# Designing a minibinder for ribosomal-protein-alanine N-acetyltransferase

Our target was ribosomal-protein-alanine N-acetyltransferase from Alphaproteobacteria.

Target sequence: MSFWWFWTQPPVVEEALDEDLPKIADIHSASFKHSWNTQELARMKAQDGTIFLVARRASPYGTRAPLGFLVLRMAADEAEVITVAVSPRQRGRGIGKKLMEAGLRRLYRERCKHLFLEVDAANETAVLLYRSLGFKEVGQRKGYYSASGGDGTALVMRIDLR

Starting binder: ELEVEVYYVRVDITLDETEESALERVREWLRENGYDPERAEIKLADLGRSPYTGGPRFMVPVRVDGKRILFLIRAIPEEDLQ

Here is the predicted structure of the unmutated complex.
Amino acid sequence: MSFWWFWTQPPVVEEALDEDLPKIADIHSASFKHSWNTQELARMKAQDGTIFLVARRASPYGTRAPLGFLVLRMAADEAEVITVAVSPRQRGRGIGKKLMEAGLRRLYRERCKHLFLEVDAANETAVLLYRSLGFKEVGQRKGYYSASGGDGTALVMRIDLR
Amino acid sequence: ELEVEVYYVRVDITLDETEESALERVREWLRENGYDPERAEIKLADLGRSPYTGGPRFMVPVRVDGKRILFLIRAIPEEDLQ
């Protein structure tokens, strides 16, 4: 097996391990103003209906650290994206798309009917990604962020899974 | 069992509201819209703190009178409530 092969392979998406949570917390804090610590992540991972995925590169030498993660929550036939983030140094490499595609496949297997998400309308990269996956805007929340001089609009988007 | 089209309903709460107060907002919406909350199956999923506001987020699927209603509950700063 060639060592060069691993550096050219796309990341794989799999269930998060408990040992992944400290790195996931690091990715979350680098990505968002209001971040979660390892304990909050562990509590969420333990809840029924929570799906916790990581992206990492395959290696015959051991389990690699996550490059990004996705958390979904199912209740009844509905699901929502709790959060998705990619390590800053790994952005622009399609990792977010791979995470979302794996999440959609998982929800399809779970017979989920709808997946919702909320995204800052100003986050053009994320909005374009979600549209490319088939999400449609179904609503907005104006003033979801601070209204003092701010114009933050959160888009509510949905994809139908059947 | 027959189910009708799923509706979504956005609910804005304050940053300091709790799971219990969010559920009461759902029950009040049901009453105001002609449903009996006592006849409704109400589930709640805590979505964790918003990365944008730090406030609570909930998803509340409801089944009532053969309808499926999904409440999407988000906290916003109190100064942004109308």
């Amino acid at each position: 097996m060639s060592f060069w092969w691993f550096w050219t392979q796309p990341p794989v998406v799999e269930e998060a391990l408990d040992e992944d949570l400290p790195k996931i917390a690091d990715i979350h804090s680098a990505s968002f103003k209001h971040s979660w610590n390892t304990q909050e992540l562990a509590r969420m991972k333990a809840q029924d209906g929570t799906i916790f995925l990581v992206a990492r590169r395959a290696s015959p030498y051991g389990t690699r650290a996550p490059l990004g993660f996705l958390v979904l929550r199912m209740a009844a036939d509905e699901a929502e994206v709790i959060t998705v983030a990619v390590s800053p140094r790994q952005r622009g490499r399609g990792i977010g798309k791979k995470l979302m595609e794996a999440g959609l496949r998982r929800l399809y297997r779970e017979r989920c009917k709808h997946l919702f998400l909320e995204v800052d309308a100003a986050n053009e990269t994320a909005v374009l990604l979600y549209r490319s996956l088939g999400f449609k805007e179904v609503g907005q929340r104006k003033g979801y962020y601070s209204a003092s001089g701010g114009d933050g609009t959160a888009l509510v988007m949905r994809i139908d899974l059947r | 069992e027959l189910e009708v089209e799923v509706y979504y309903v956005r609910v804005d709460i304050t940053l300091d509201e709790t799971e219990e107060s969010a559920l009461e907002r759902v029950r009040e919406w049901l009453r105001e819209n002609g449903y009996d909350p006592e006849r409704a199956e109400i589930k709640l999923a805590d979505l964790g703190r918003s990365p944008y506001t730090g406030g609570p987020r909930f998803m509340v699927p409801v089944r009532v009178d053969g309808k499926r209603i999904l409440f999407l509950i988000r906290a916003i700063p109190e100064e942004d409530l109308q």

Every structure and binding change here was predicted by a computational model, not observed in an experiment.

## The binder's strands and the loop at position 51

We began with R10L+D80Y, and the predicted result was stronger binding. On the binder's first strand, R10 had lain against target Q140 and R141, hydrogen bonding to the Q140 backbone; leucine settled against target G139 and V156 instead. In a binder loop, Y80 rested on target K142, G143 and S146, where aspartate had made little contact. Either new surface may have helped, and this mutant became the current lead.

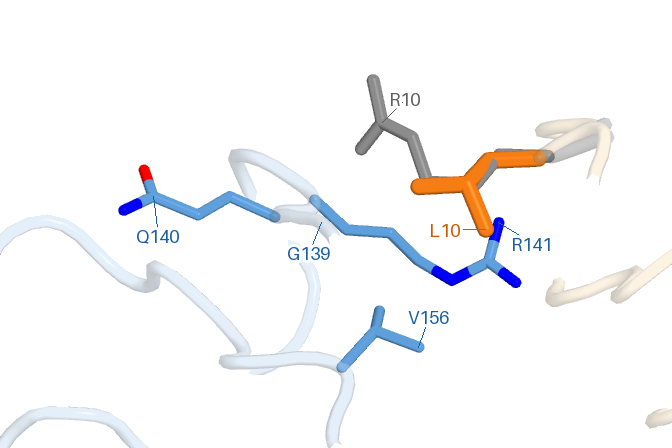
R10L near target G139, Q140, R141 and V156, with the old side chain gray, the new one orange and target residues blue. Only one of the repeated predictions is pictured each time, with dashes for its possible hydrogen bonds; the text goes by what most predictions agree on, which may be fewer bonds.

By the model's reckoning, L44D+A45L+R68E was a far weaker binder than the current lead. It could not be placed reliably, so we had only the old contacts to reason from. Binder L44 had grazed target R73, A45 had sat against it, and R68 had paired with target D77. A glutamate there would plausibly be repelled. We kept the lead.

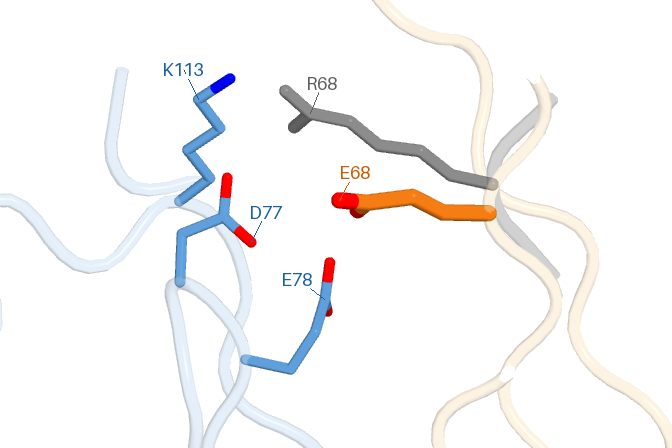
R68E with target D77, E78 and K113.

Next came V6P+K43T+P51Q, likely a better binder than the current lead. In its loop, Q51 kept proline's contact with target F32 and backbone hydrogen bond to H34, while reaching W36 and hydrogen bonding to H28 and T83. An amide can make side-chain bonds that proline cannot. Binder P6 touched target H114 as valine had, and T43 just brushed target A75. Glutamine was the plausible contributor, but we carried all three forward.

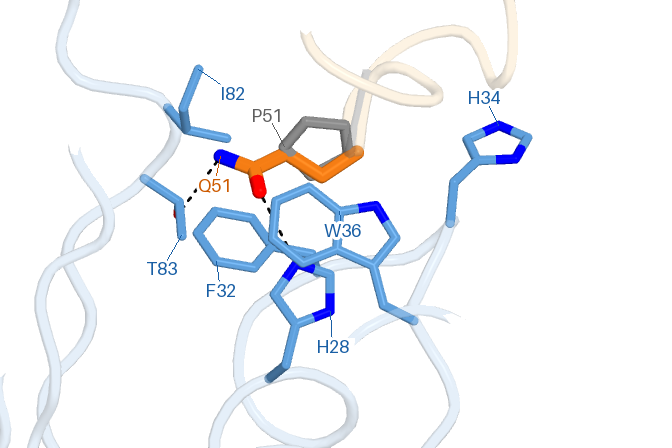
P51Q among target H28, F32, H34, W36 and T83.

## Around the target's acidic loop and R73

Predicted binding for L10M+G54E+R68W was far lower than for the current lead. Binder M10 added contact with target R141, and E54 hydrogen bonded to target H34. On the fourth strand, W68 touched target A76 and E78 and hydrogen bonded to the latter, but gave up arginine's salt bridge to it. Binder S50, Q51 and R57 each lost a hydrogen bond too. Those losses may have outweighed the gains, and the lead stayed.

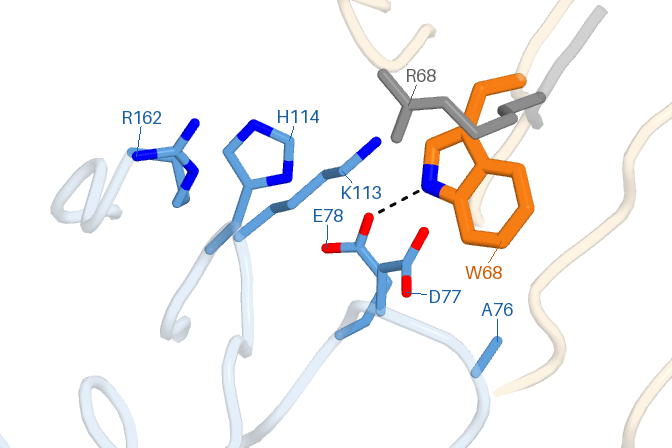
R68W near target A76, D77, E78 and K113.

With P6E+A45R+S50F, predicted affinity worsened sharply, and no dependable complex emerged. Arginine at binder position 45 would have brought positive charge toward target R73, while phenylalanine could not supply S50's hydrogen bond to target Y144. Replacing P6 also disturbed a residue resting on target H114. We could not separate these effects, and kept none of the mutations.

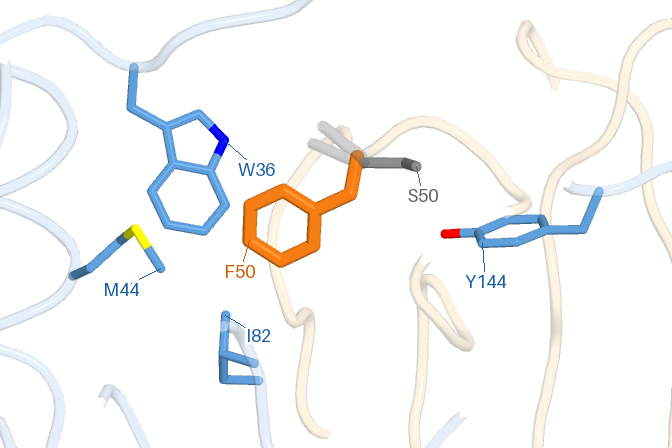
S50F laid onto the earlier design's pose, with target W36, M44, I82 and Y144.

We tried A45K+I73Y, and binding dropped steeply, per the model. On the second strand, K45 touched target R73 and A75, putting two positive charges close together where alanine had been neutral. Binder position 73 only skimmed target R141, before and after. Repulsion was a candidate, but leucine, arginine and lysine at 45 had all appeared in much poorer mutants, so size may have been the common problem. The lead was unchanged.

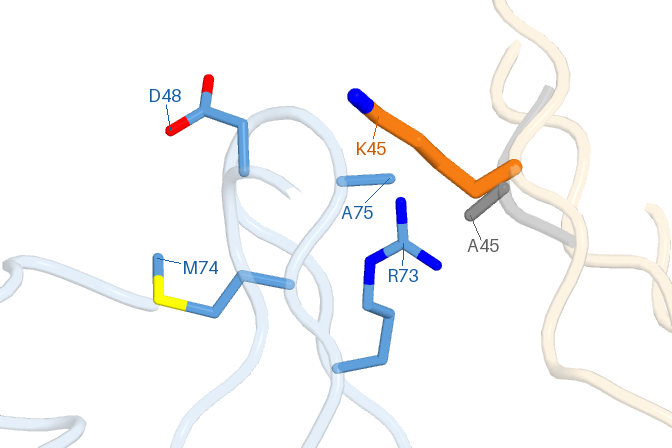
A45K beside target R73, M74 and A75.

## The target's aromatic loops and R141

Changing the binder by P6W+R49W impaired predicted binding. W6 lost proline's hold on target H114. On the second strand, W49 kept the backbone hydrogen bond to target W36 and lay against W36 and E40, but could not form arginine's salt bridge to E40. Binder S50 and Y52 also let go of target Y144, and Y52 of Y145. The bulky rings may have unsettled the fit, and we dropped both.

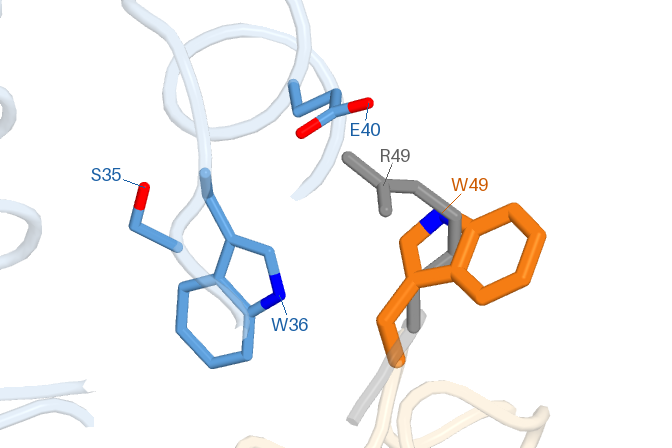
R49W with target S35, W36 and E40.

The model judged L47Y+R68V+R74K a much weaker binder than the current lead. Binder Y47 touched the same target residues as leucine: R73, E80 and I82. K74 preserved arginine's salt bridges to target E80 and E118. The clear losses were binder position 68's salt bridge to target E78 and Q51's hydrogen bond to target H28. Every replacement of R68 had now accompanied a large predicted decline, though always alongside other mutations. We stayed with the lead.

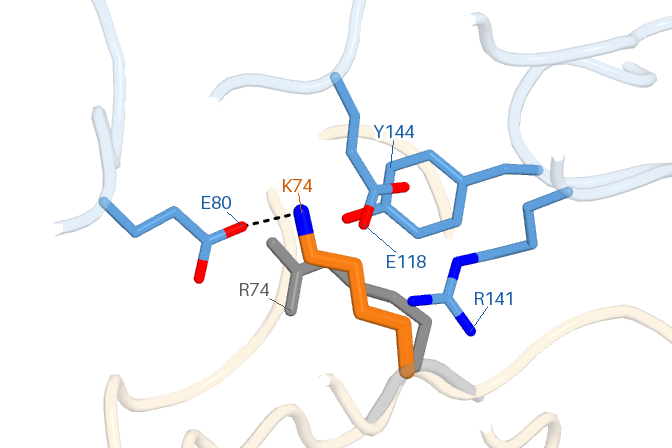
R74K among target E80, E118, R141 and Y144.

E5L+L10W was likely a poorer binder than the current lead. L5 hardly reached target H114, and glutamate had had no consistent partner. W10 spread beyond leucine's contact with target V156 to V138 and R141, but binder V11 and L72 both lost their backbone hydrogen bonds to R141. The large ring may have pushed the strands out of position, so we retained E5 and L10.

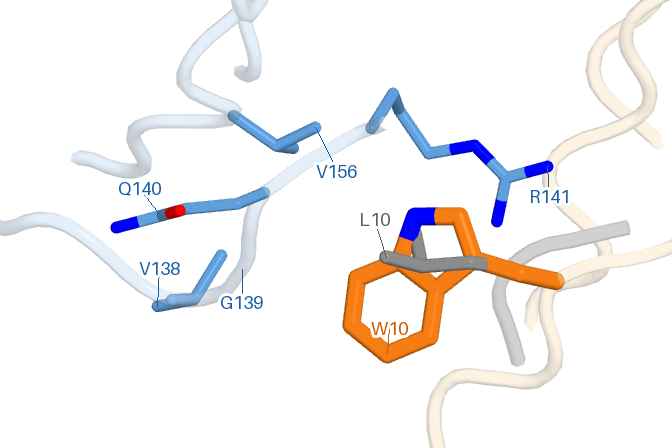
L10W with target V138, G139, Q140, R141 and V156.

Predicted binding for P6V+Y8N+Y52F seemed level with the current lead. Binder V6 still touched target H114, and N8 kept tyrosine's contacts with target F116 and V138, including the hydrogen bond to the V138 backbone. F52 met target F32, Y144 and Y145 just as tyrosine had, suggesting that its hydroxyl was dispensable. With no gain, the lead stood.

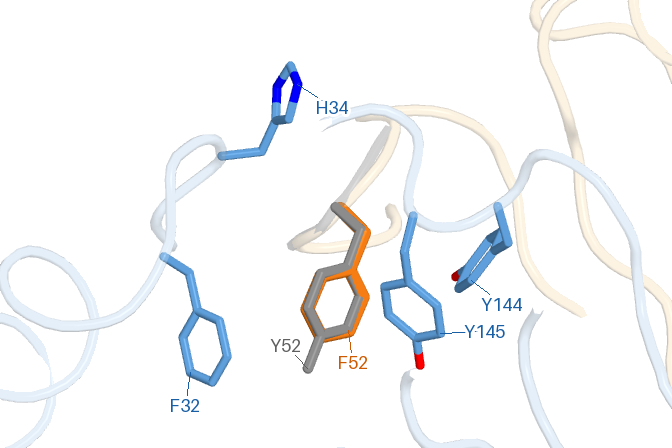
Y52F among target F32, H34, Y144 and Y145.

## The sheet around target F116

For E5Q+L72N+A75L, modelled affinity worsened. On the binder's fourth strand, N72 added a hydrogen bond to target R141 but lost leucine's contact with target F116. Binder Q5 only grazed target R158, and L75 lost alanine's faint touch on target Y144. Binder Y8 also came off target V138, and V11 lost its backbone bond to R141. The new polar contact apparently did not repay these losses, and we kept the lead.

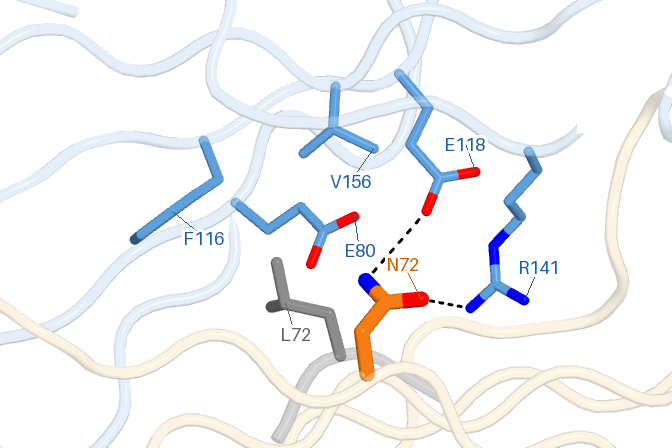
L72N near target E80, F116, E118 and R141.

We tried Y8V+M59F+L70V, and binding rose, per the model. On the third strand, F59 kept methionine's contacts with target A75, E78 and A79 and extended to E80 and F116. Binder V70 still touched target E78 and F116, while V8 held F116 and V138 without tyrosine's hydrogen bond. Perhaps the smaller valines made room for a ring against F116, though no mutant tested that separately. This became the current lead.

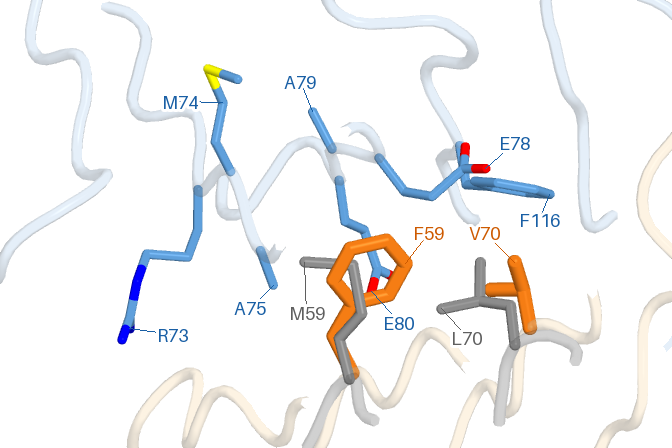
M59F and L70V with target A75, E78, A79, E80 and F116.

## Around target Y144

S50D+Y52Q+Y80F had no net effect on predicted binding. Binder D50 preserved serine's hydrogen bond to target Y144. Q52 held target Y144 and Y145 but lost F32, and F80 kept only target S146 of tyrosine's partners. Binder R57 gained a salt bridge to target E80 and contacts with V81 and I82, possibly offsetting the losses. The lead remained.

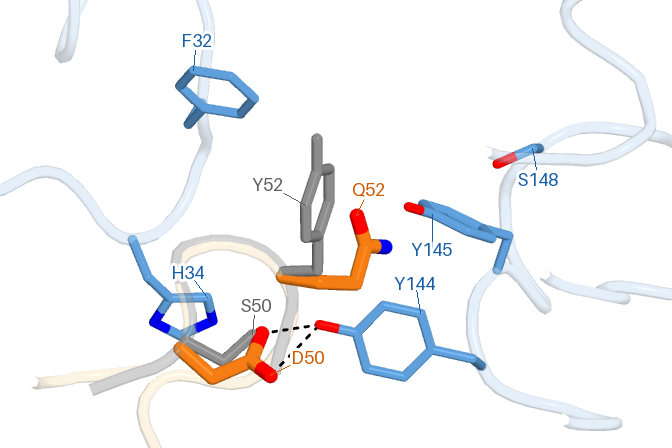
Y52Q and S50D near target F32, H34, Y144 and Y145.

By the model's reckoning, D12Y+Y80H bound about as well as the current lead. On the first strand, Y12 traded aspartate's salt bridge to target R141 for contact with Y144 and a hydrogen bond to the K142 backbone, while still lying against R141. Binder H80 lost most of tyrosine's contact, merely brushing target S146. Gains and losses may have cancelled, and we adopted neither mutation.

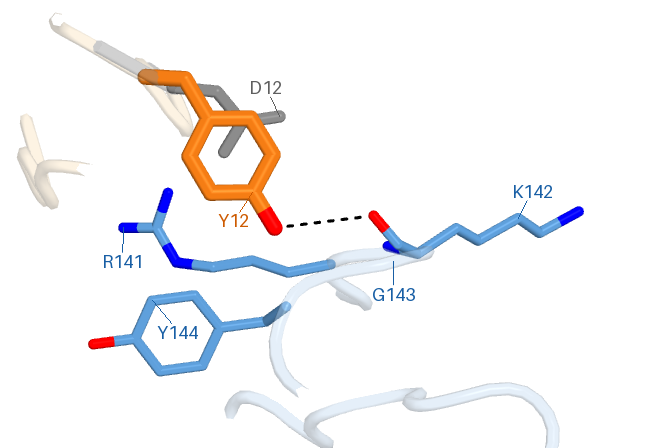
D12Y with target R141, K142, G143 and Y144.

D46M+Y52L+L72Q was likely a poorer binder than the current lead. Binder M46 lost the backbone hydrogen bond to target R73, and L52 withdrew from target F32, Y144 and Y145. Q72 kept its backbone bond to target R141 and added a hydrogen bond to E80, but binder S50 and R57 lost theirs to target Y144 and I82. Loosening around the target's aromatic residues may have contributed, and the lead held.

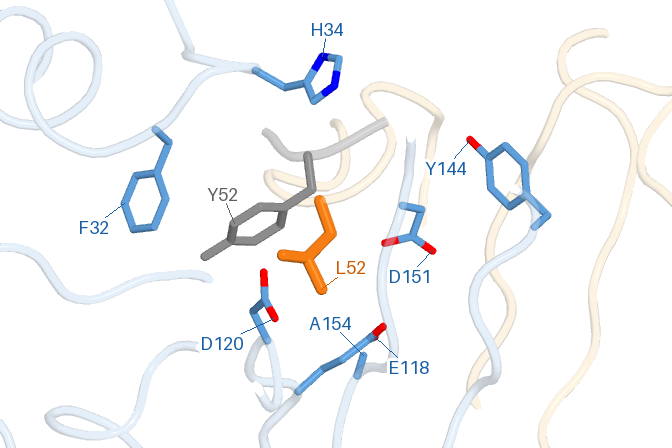
Y52L near target F32, H34, E118 and Y144.

## What this target wants

The best design overall carried V6P+Y8V+R10L+K43T+P51Q+M59F+L70V+D80Y. It was predicted to bind far better than the starting binder, with a confidently modelled interface.

Final binder: ELEVEPYVVLVDITLDETEESALERVREWLRENGYDPERAEITLADLGRSQYTGGPRFFVPVRVDGKRIVFLIRAIPEEYLQ

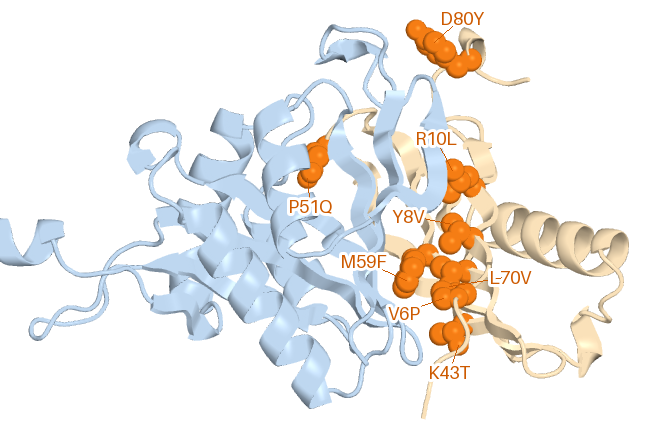
The final complex, with the target pale blue, the binder pale orange and side chains that differ from the start as orange spheres.

Mutations always came in groups, so each preference is an inference. The predictions favored a nonpolar core on the binder: F59 with compact V8 and V70 against target F116, and leucine at 10 against target V156. They favored glutamine at binder position 51, bonding to target H28 and T83, and arginine at 68, facing target D77 and E78. Binder position 74 stayed positive beside target E80 and E118.

Near target Y144, the model favored a small hydrogen-bonding side chain at binder position 50. Tyrosine, phenylalanine and glutamine at 52 all kept contact with target Y144 and Y145, whereas leucine did not. Binder Y80 added surface nearby, though mutants replacing it were predicted to bind comparably.

The predictions argued against enlarging binder A45, replacing R68, putting tryptophan at 6, 10 or 49, or making L72 polar. Above all, they favored preserving the backbone hydrogen bonds from binder V11 and L72 to target R141, and the bond from binder position 50 to target Y144. Mutants that broke these were predicted to bind worse, even when they gained contacts elsewhere.